# Side-chain replacements in a minibinder against a Bacteriovorax protein

The target was the oxidoreductase molybdopterin-binding domain protein from an unclassified Bacteriovorax.

Target sequence: MKGIFTILLALVFISNANARVPRQKIHLVGNYDKSIKSSFKVDFLNKYKLKKIKIRDPYQDNNFYEFEGLSLADIFNYFGPKAKSLDVVAINLYKINFKRNHPRAKKTFFVFKENGKFINVDKMGPMRIVRDYQGIIKDTDLALEGVEWVWMIKELRFE

Starting minibinder: MTLEEKIEKYQAKWNAYVAEYDGGDSGDSAEEFIESLSNLPEEKRDRYLKAFDKAENDQQAGFVLMALLTAIRKASSQ

All structures and binding outcomes described here came from computed predictions, and none was measured.

1. The first mutant made three replacements in the starting binder, D22P, Q59N and F63L, and its predicted affinity was far lower. It could not be placed reliably on the target, so only the old contacts offered clues. Binder D22 had formed a salt bridge with target R23 and hydrogen bonds with R23 and Q24, and proline lacks its charge and polar groups. Binder Q59 had hydrogen-bonded to target W151, while binder F63 had rested against target Y59, M124, W149 and W151. Any of the three replacements could have been responsible. The starting design remained the incumbent, the best design so far.

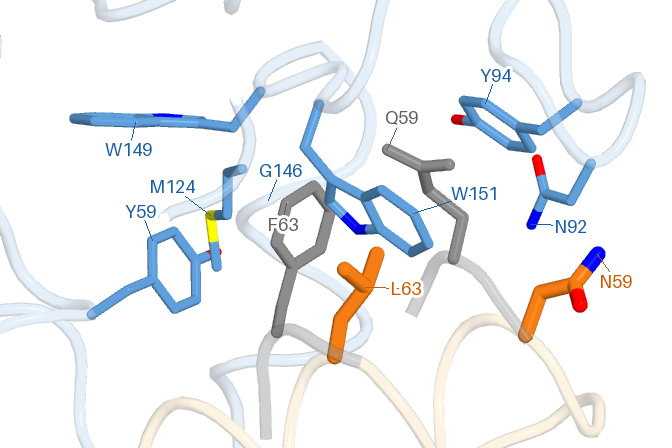
F63L and Q59N laid onto the starting pose near target Y59, Y94, M124 and W151, with old side chains gray, new ones orange and target residues blue. Dashes in these pictures mark polar contacts in a single prediction; the text follows the consensus of the predictions, so the two can differ.

2. R47S, in helix 3 of the binder, was predicted to be helpful. The arginine had lain against target D139 and T140 and formed a salt bridge with D139. Serine kept only a contact with D139, but binder K44 took over the salt bridge, so the shorter side chain may have made room for another partner for that acid. The gain came even though binder W14 lost touch with target D122 and binder A67 lost its backbone hydrogen bond to target Y59. This mutant became the incumbent.

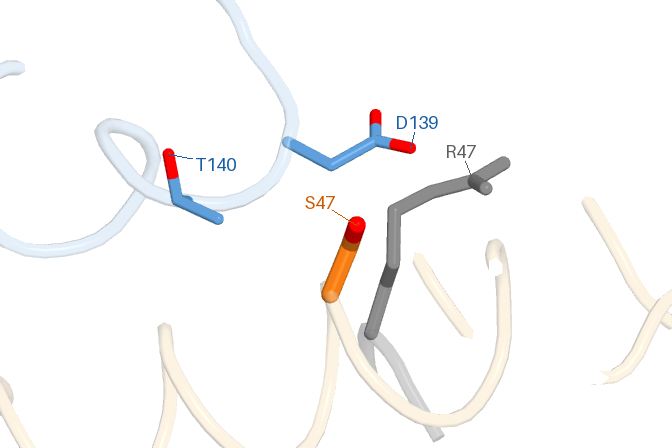
R47S beside target D139 and T140.

3. Y21F and A51E were then tried together, and the predicted effect was strongly negative. No dependable model of the complex emerged. Binder Y21 had been surrounded by target Q24, I91, V121, P126, M152 and K154 and had hydrogen-bonded to the backbone of I153, a bond that the side chain of phenylalanine cannot make. Binder A51 had sat against target T140, between the acidic D139 and D141, where glutamate would add both bulk and like charge. Either explanation was plausible, and neither replacement was kept.

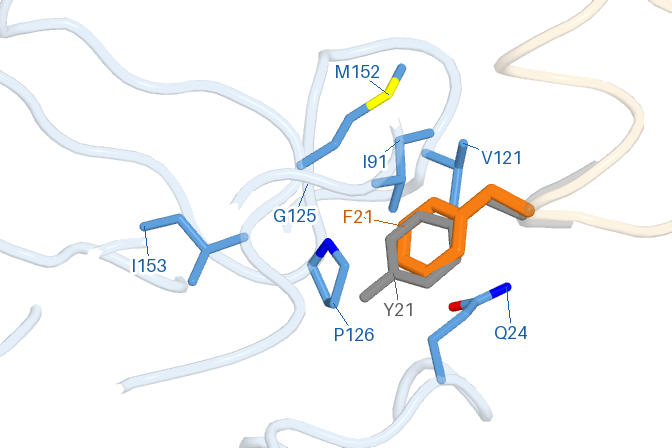
Y21F among target Q24, I91, V121, P126, M152 and I153.

4. The single replacement Q60Y, in helix 4, was expected to give a much weaker binder. The glutamine had packed against target A143, and with tyrosine the binding mode became uncertain. A modest contact evidently did not mean a free position: a rigid aromatic ring was probably too large for the space beside this target helix. The incumbent kept its glutamine.

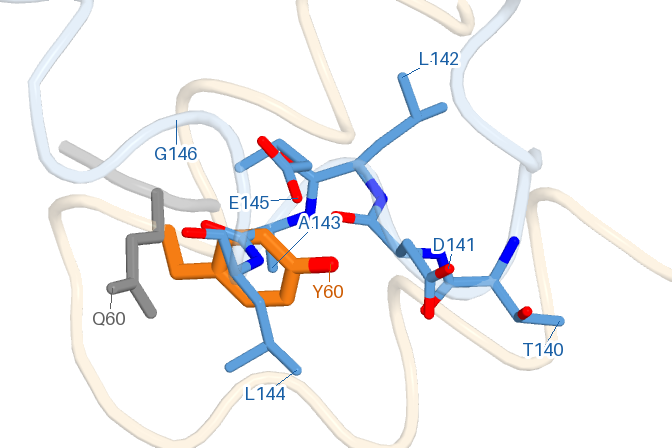
Q60Y superimposed on the incumbent's pose, alongside target L142, A143, L144 and G146.

5. A mutant combining Y48H, A51L and A67F was predicted to be very harmful to binding and was set aside. Its new contacts could not be modelled with confidence. In the incumbent, binder Y48 had touched target D139 and L142, binder A51 had touched target T140, and binder A67 had touched target Y59. An alanine in direct contact often marks a place where two surfaces come close, so leucine or phenylalanine may have pushed them apart. The smaller, more polar histidine could also have contributed.

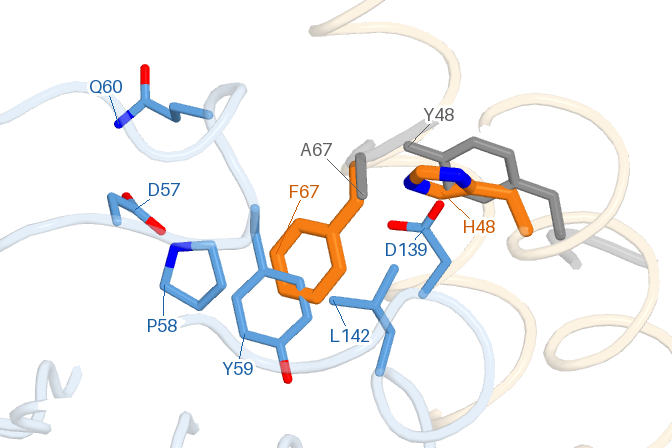
A67F and Y48H laid onto the incumbent's pose, with target P58, Y59, Q60, D139 and L142.

6. With N57L, F63I and K74Y, predicted affinity was much lower than the incumbent's, and no trustworthy pose was found. Binder N57 had leaned on target Y94, binder F63 had contacted target Y59, M124 and W149 through W151, and binder K74 had formed a salt bridge with target D61. Tyrosine could not preserve that charge pair, and the branching of isoleucine close to the backbone may have fitted poorly among the aromatic rings. The effects could not be separated, and all three replacements were dropped.

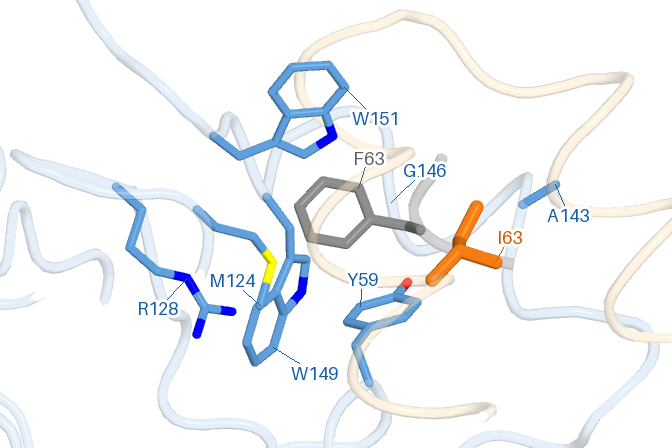
F63I overlaid on the incumbent's pose, among target Y59, M124, W149 and W151.

7. Y17F, alone in helix 1, was expected to hurt. Tyrosine had packed against target N92 and W151, whereas phenylalanine reached only N92. Elsewhere, binder Y21 lost its hydrogen bond to the backbone of target I153, binder Q59 stopped packing against target W151, and binder S47 lost contact with target D139. The deleted hydroxyl had made no modelled hydrogen bond to the target, so it may instead have helped to seat the helix against W151. The incumbent was unchanged.

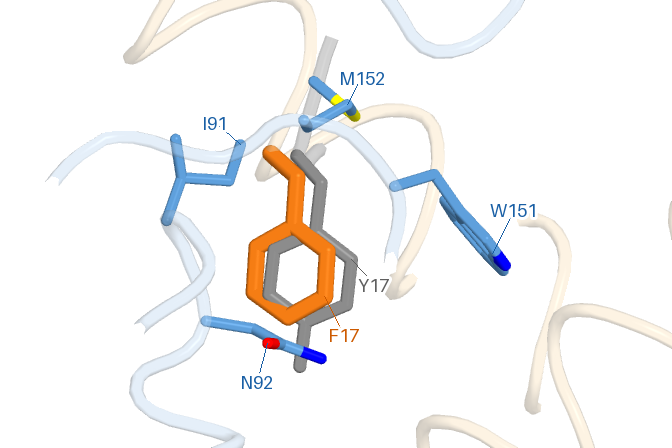
Y17F next to target I91, N92, W151 and M152.

8. The next mutant paired Y17M with Q60F and was expected to be a far weaker binder. Its position on the target was too uncertain to read contacts from. Methionine removed the ring that had met target N92 and W151, while phenylalanine put a ring where binder Q60 had met target A143. The outcome resembled that of Q60Y and fitted the idea that position 60 had no room for an aromatic side chain, although Y17M may have shared the blame. Neither was retained.

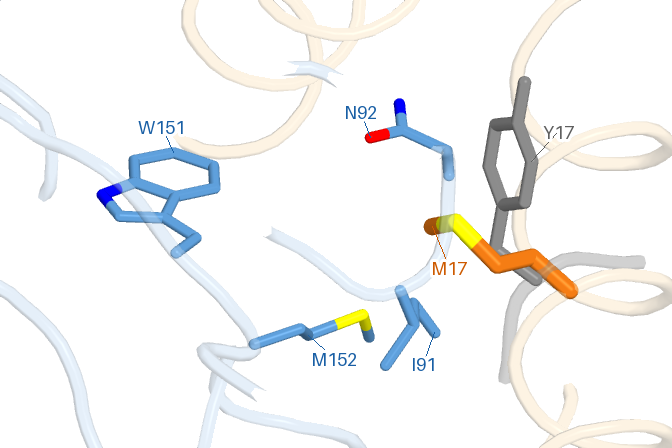
Y17M with target I91, N92, W151 and M152.

9. For Y17V on its own, the predicted effect was negative. Valine contacted target I91 and N92 but not W151, and a new contact between binder M66 and target W151 did not compensate. As with Y17F, binder Y21 lost its hydrogen bond to target I153 and binder Q59 lost its packing against target W151. Two quite different side chains had produced these same losses, suggesting that the full length of tyrosine supported the neighbouring interactions. Y17 stayed.

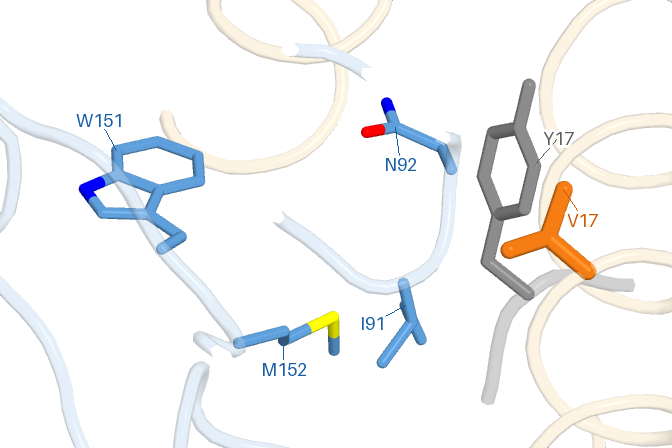
Y17V facing target I91, N92, W151 and M152.

10. W14F, also in helix 1, gave a much higher predicted affinity. Phenylalanine kept the contacts that tryptophan had made with target M124, W151 and M152 and added one with D122. Binder Y17 now reached target M152, and binder Q59 gained hydrogen bonds to the backbone of target G146 and W151, although binder S47 eased away from target D139. The smaller ring probably fitted this hydrophobic patch better and let nearby residues settle closer. The mutant, carrying R47S and W14F, became the incumbent.

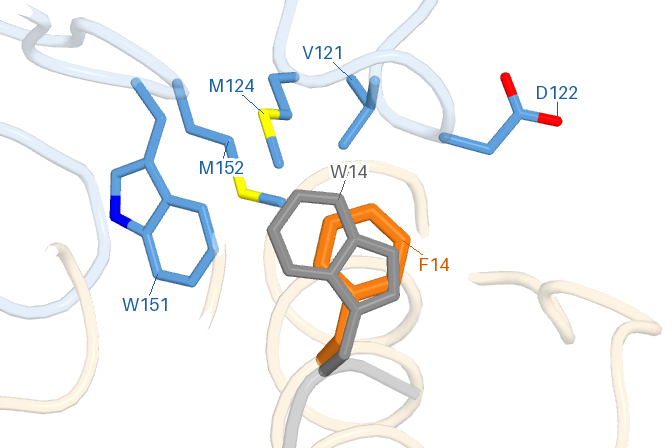
W14F against target D122, M124, W151 and M152.

11. Together, D22Y, G23E and K54E were expected to hurt badly, and the complex could not be modelled reliably. Two charge pairs were at stake. Tyrosine removed the acid that had paired binder D22 with target R23. K54E reversed the charge of a lysine that had formed a salt bridge with target D141, hydrogen-bonded to the backbone of T140 and lain against L144. Binder G23 had only grazed target R23. Lost charge complementarity was a likely cause, though no replacement was isolated, and the incumbent stood.

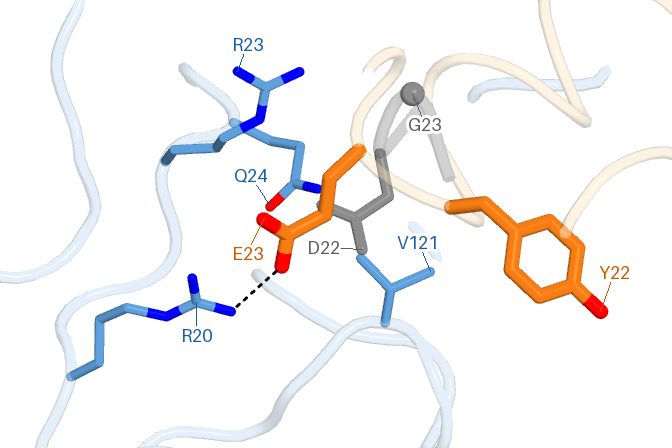
D22Y and G23E near target R20, R23, Q24 and V121.

12. Q59H with F63L, both in helix 4, was expected to make a stronger binder. Histidine preserved the glutamine's packing against target Y94 and W151 and its hydrogen bonds to the backbone of G146 and W149. It also hydrogen-bonded with W151 and added a contact with V150. Leucine kept all the partners of the phenylalanine and added target G146. Binder E56 gained a contact with target L144, while binder M66 lost target Y59 and Q60. Neither replacement could be credited alone, and both entered the incumbent. F63L had also been in the first mutant, whose poor result therefore more likely reflected D22P, Q59N or the combination.

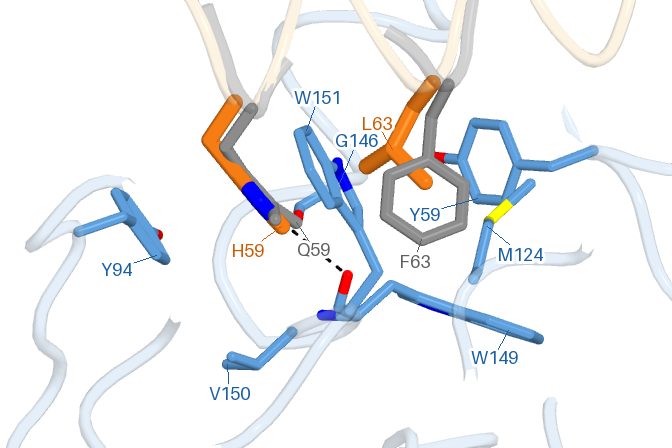
Q59H and F63L among target Y59, Y94, M124, G146, W149, V150 and W151.

13. Y48R and K54H, combined with the reversion L63F, lowered predicted affinity sharply. No convincing bound arrangement was obtained. Arginine put a charge where binder Y48 had covered the hydrophobic target L142, and histidine, shorter than lysine and mostly neutral, was unlikely to maintain the salt bridge to target D141. Phenylalanine had been accommodated at position 63 in earlier incumbents, which pointed toward the other two replacements, but those designs had lacked H59. The mutant was discarded.

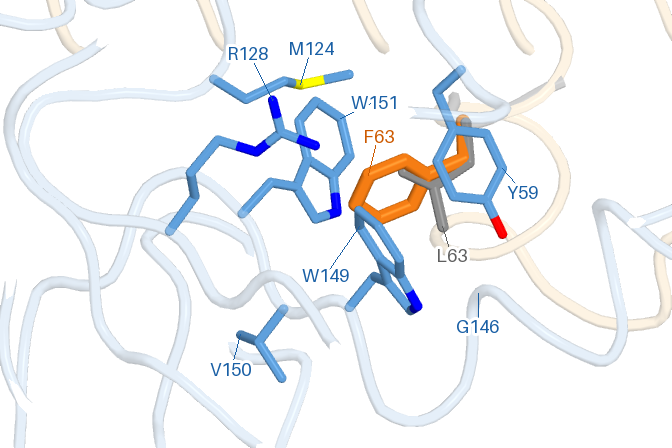
L63F surrounded by target Y59, M124, G146, W149 and W151.

14. The replacements A55E, E56Q and L63R were predicted to be severely harmful, and they left the pose unresolved. In the binder's loop, A55 had barely reached target A143, and E56 had rested on target L144. Binder L63 had occupied a largely hydrophobic site formed by target Y59, M124, G146, W149 and W151. Burying a charged arginine there seemed the most likely problem, although the loop replacements were not tested separately. None was carried forward.

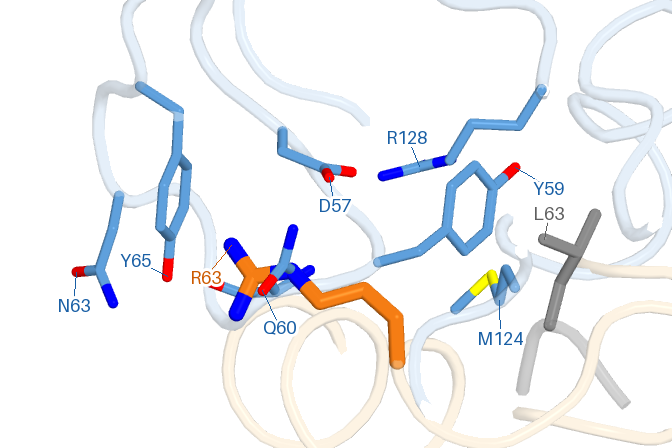
L63R placed on the incumbent's pose, near target D57, Y59, M124 and R128.

15. S47Y returned to a helix 3 position that had already been changed, and predicted affinity was lower. Serine had only brushed target D139 and T140, whereas tyrosine packed against L142. Alongside that new contact, binder A51 lost target T140, and binder K44 exchanged its salt bridge with target D139 for one with target D61. Both arginine and tyrosine had now compared poorly with serine, suggesting that a large side chain here interfered with the pairing of K44 and D139. Serine was kept.

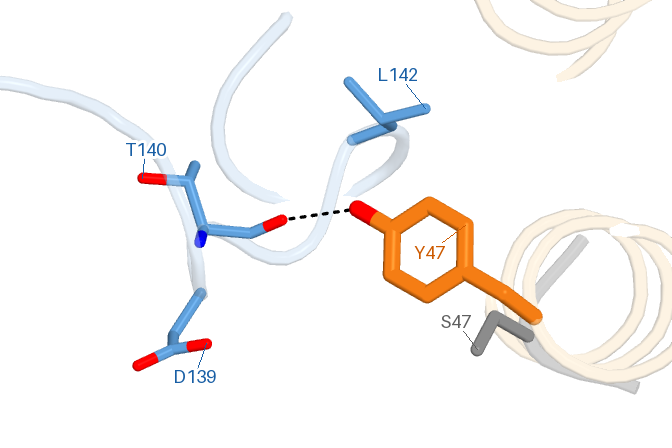
S47Y beside target D139, T140 and L142.

16. A mutant carrying Y10E, the reversion H59Q and T70N was predicted to be helpful and became the incumbent. The restored glutamine hydrogen-bonded to target N92 and W151 and packed against N92, Y94, V150 and W151, without the histidine's bonds to G146 and W149. Binder T70 had touched target Q60 and D61, whereas asparagine kept Q60 and hydrogen-bonded to the backbone of target Y59. Binder M66 regained target Y59 and Q60, and binder Y21 added packing against target I153. Position 10 had no lasting contact with the target before or after, so contacts could not explain any part it played. The new hydrogen bonds may have contributed, but the gain could be assigned only to the three replacements together.

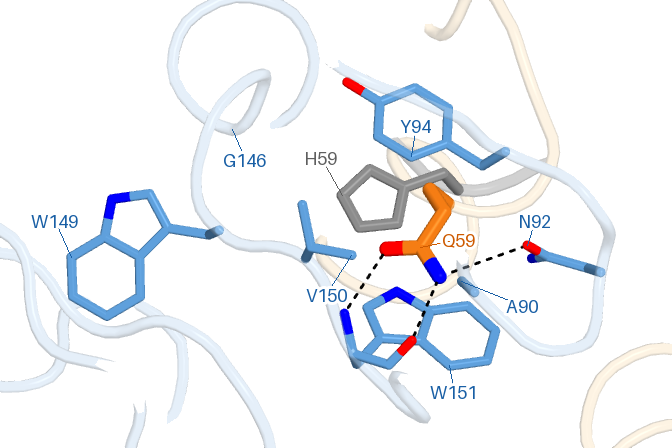
H59Q with target N92, Y94, G146, W149, V150 and W151.

The best design overall was this last mutant, with a predicted affinity far higher than that of the start. It carried Y10E, W14F, R47S, F63L and T70N, and position 59 had returned to its original glutamine.

Final minibinder: MTLEEKIEKEQAKFNAYVAEYDGGDSGDSAEEFIESLSNLPEEKRDSYLKAFDKAENDQQAGLVLMALLNAIRKASSQ

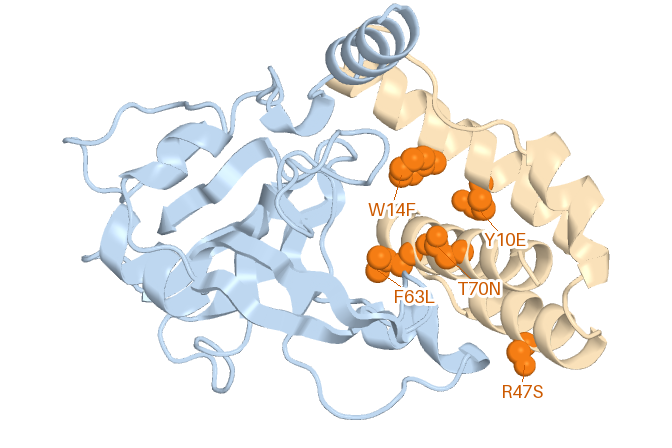
The whole final complex, with the target pale blue, the binder pale orange and the side chains that differ from the start shown as orange spheres.

The predictions favored a binder that covered the target's hydrophobic surface around Y59, M124, W149, W151 and M152 with nonpolar side chains of moderate size. Phenylalanine in place of tryptophan at binder position 14 was the clearest single gain, and position 63 accommodated leucine or, in earlier designs, phenylalanine. Position 17 preferred tyrosine to both phenylalanine and valine. Around this core, the favored designs offered hydrogen bonds to the target backbone: from Y21 to target I153, from glutamine or histidine at position 59 to the stretch around target W151, and from N70 to target Y59. Those three positions were changed only in combinations, so their individual needs were less certain.

At the edges, the favored designs matched charges, with binder D22 facing target R23 and binder K44 and K54 facing target D139 and D141. They also had a small serine at binder position 47 and kept Y48 against target L142. The clearest things to avoid, according to the predictions, were an aromatic ring at binder position 60, a large residue at 47 and the loss of Y17. With less certainty, the predictions also disfavored enlarging the alanines at 51 and 67, putting a charge at 63, and removing or reversing the charges at 22 and 54.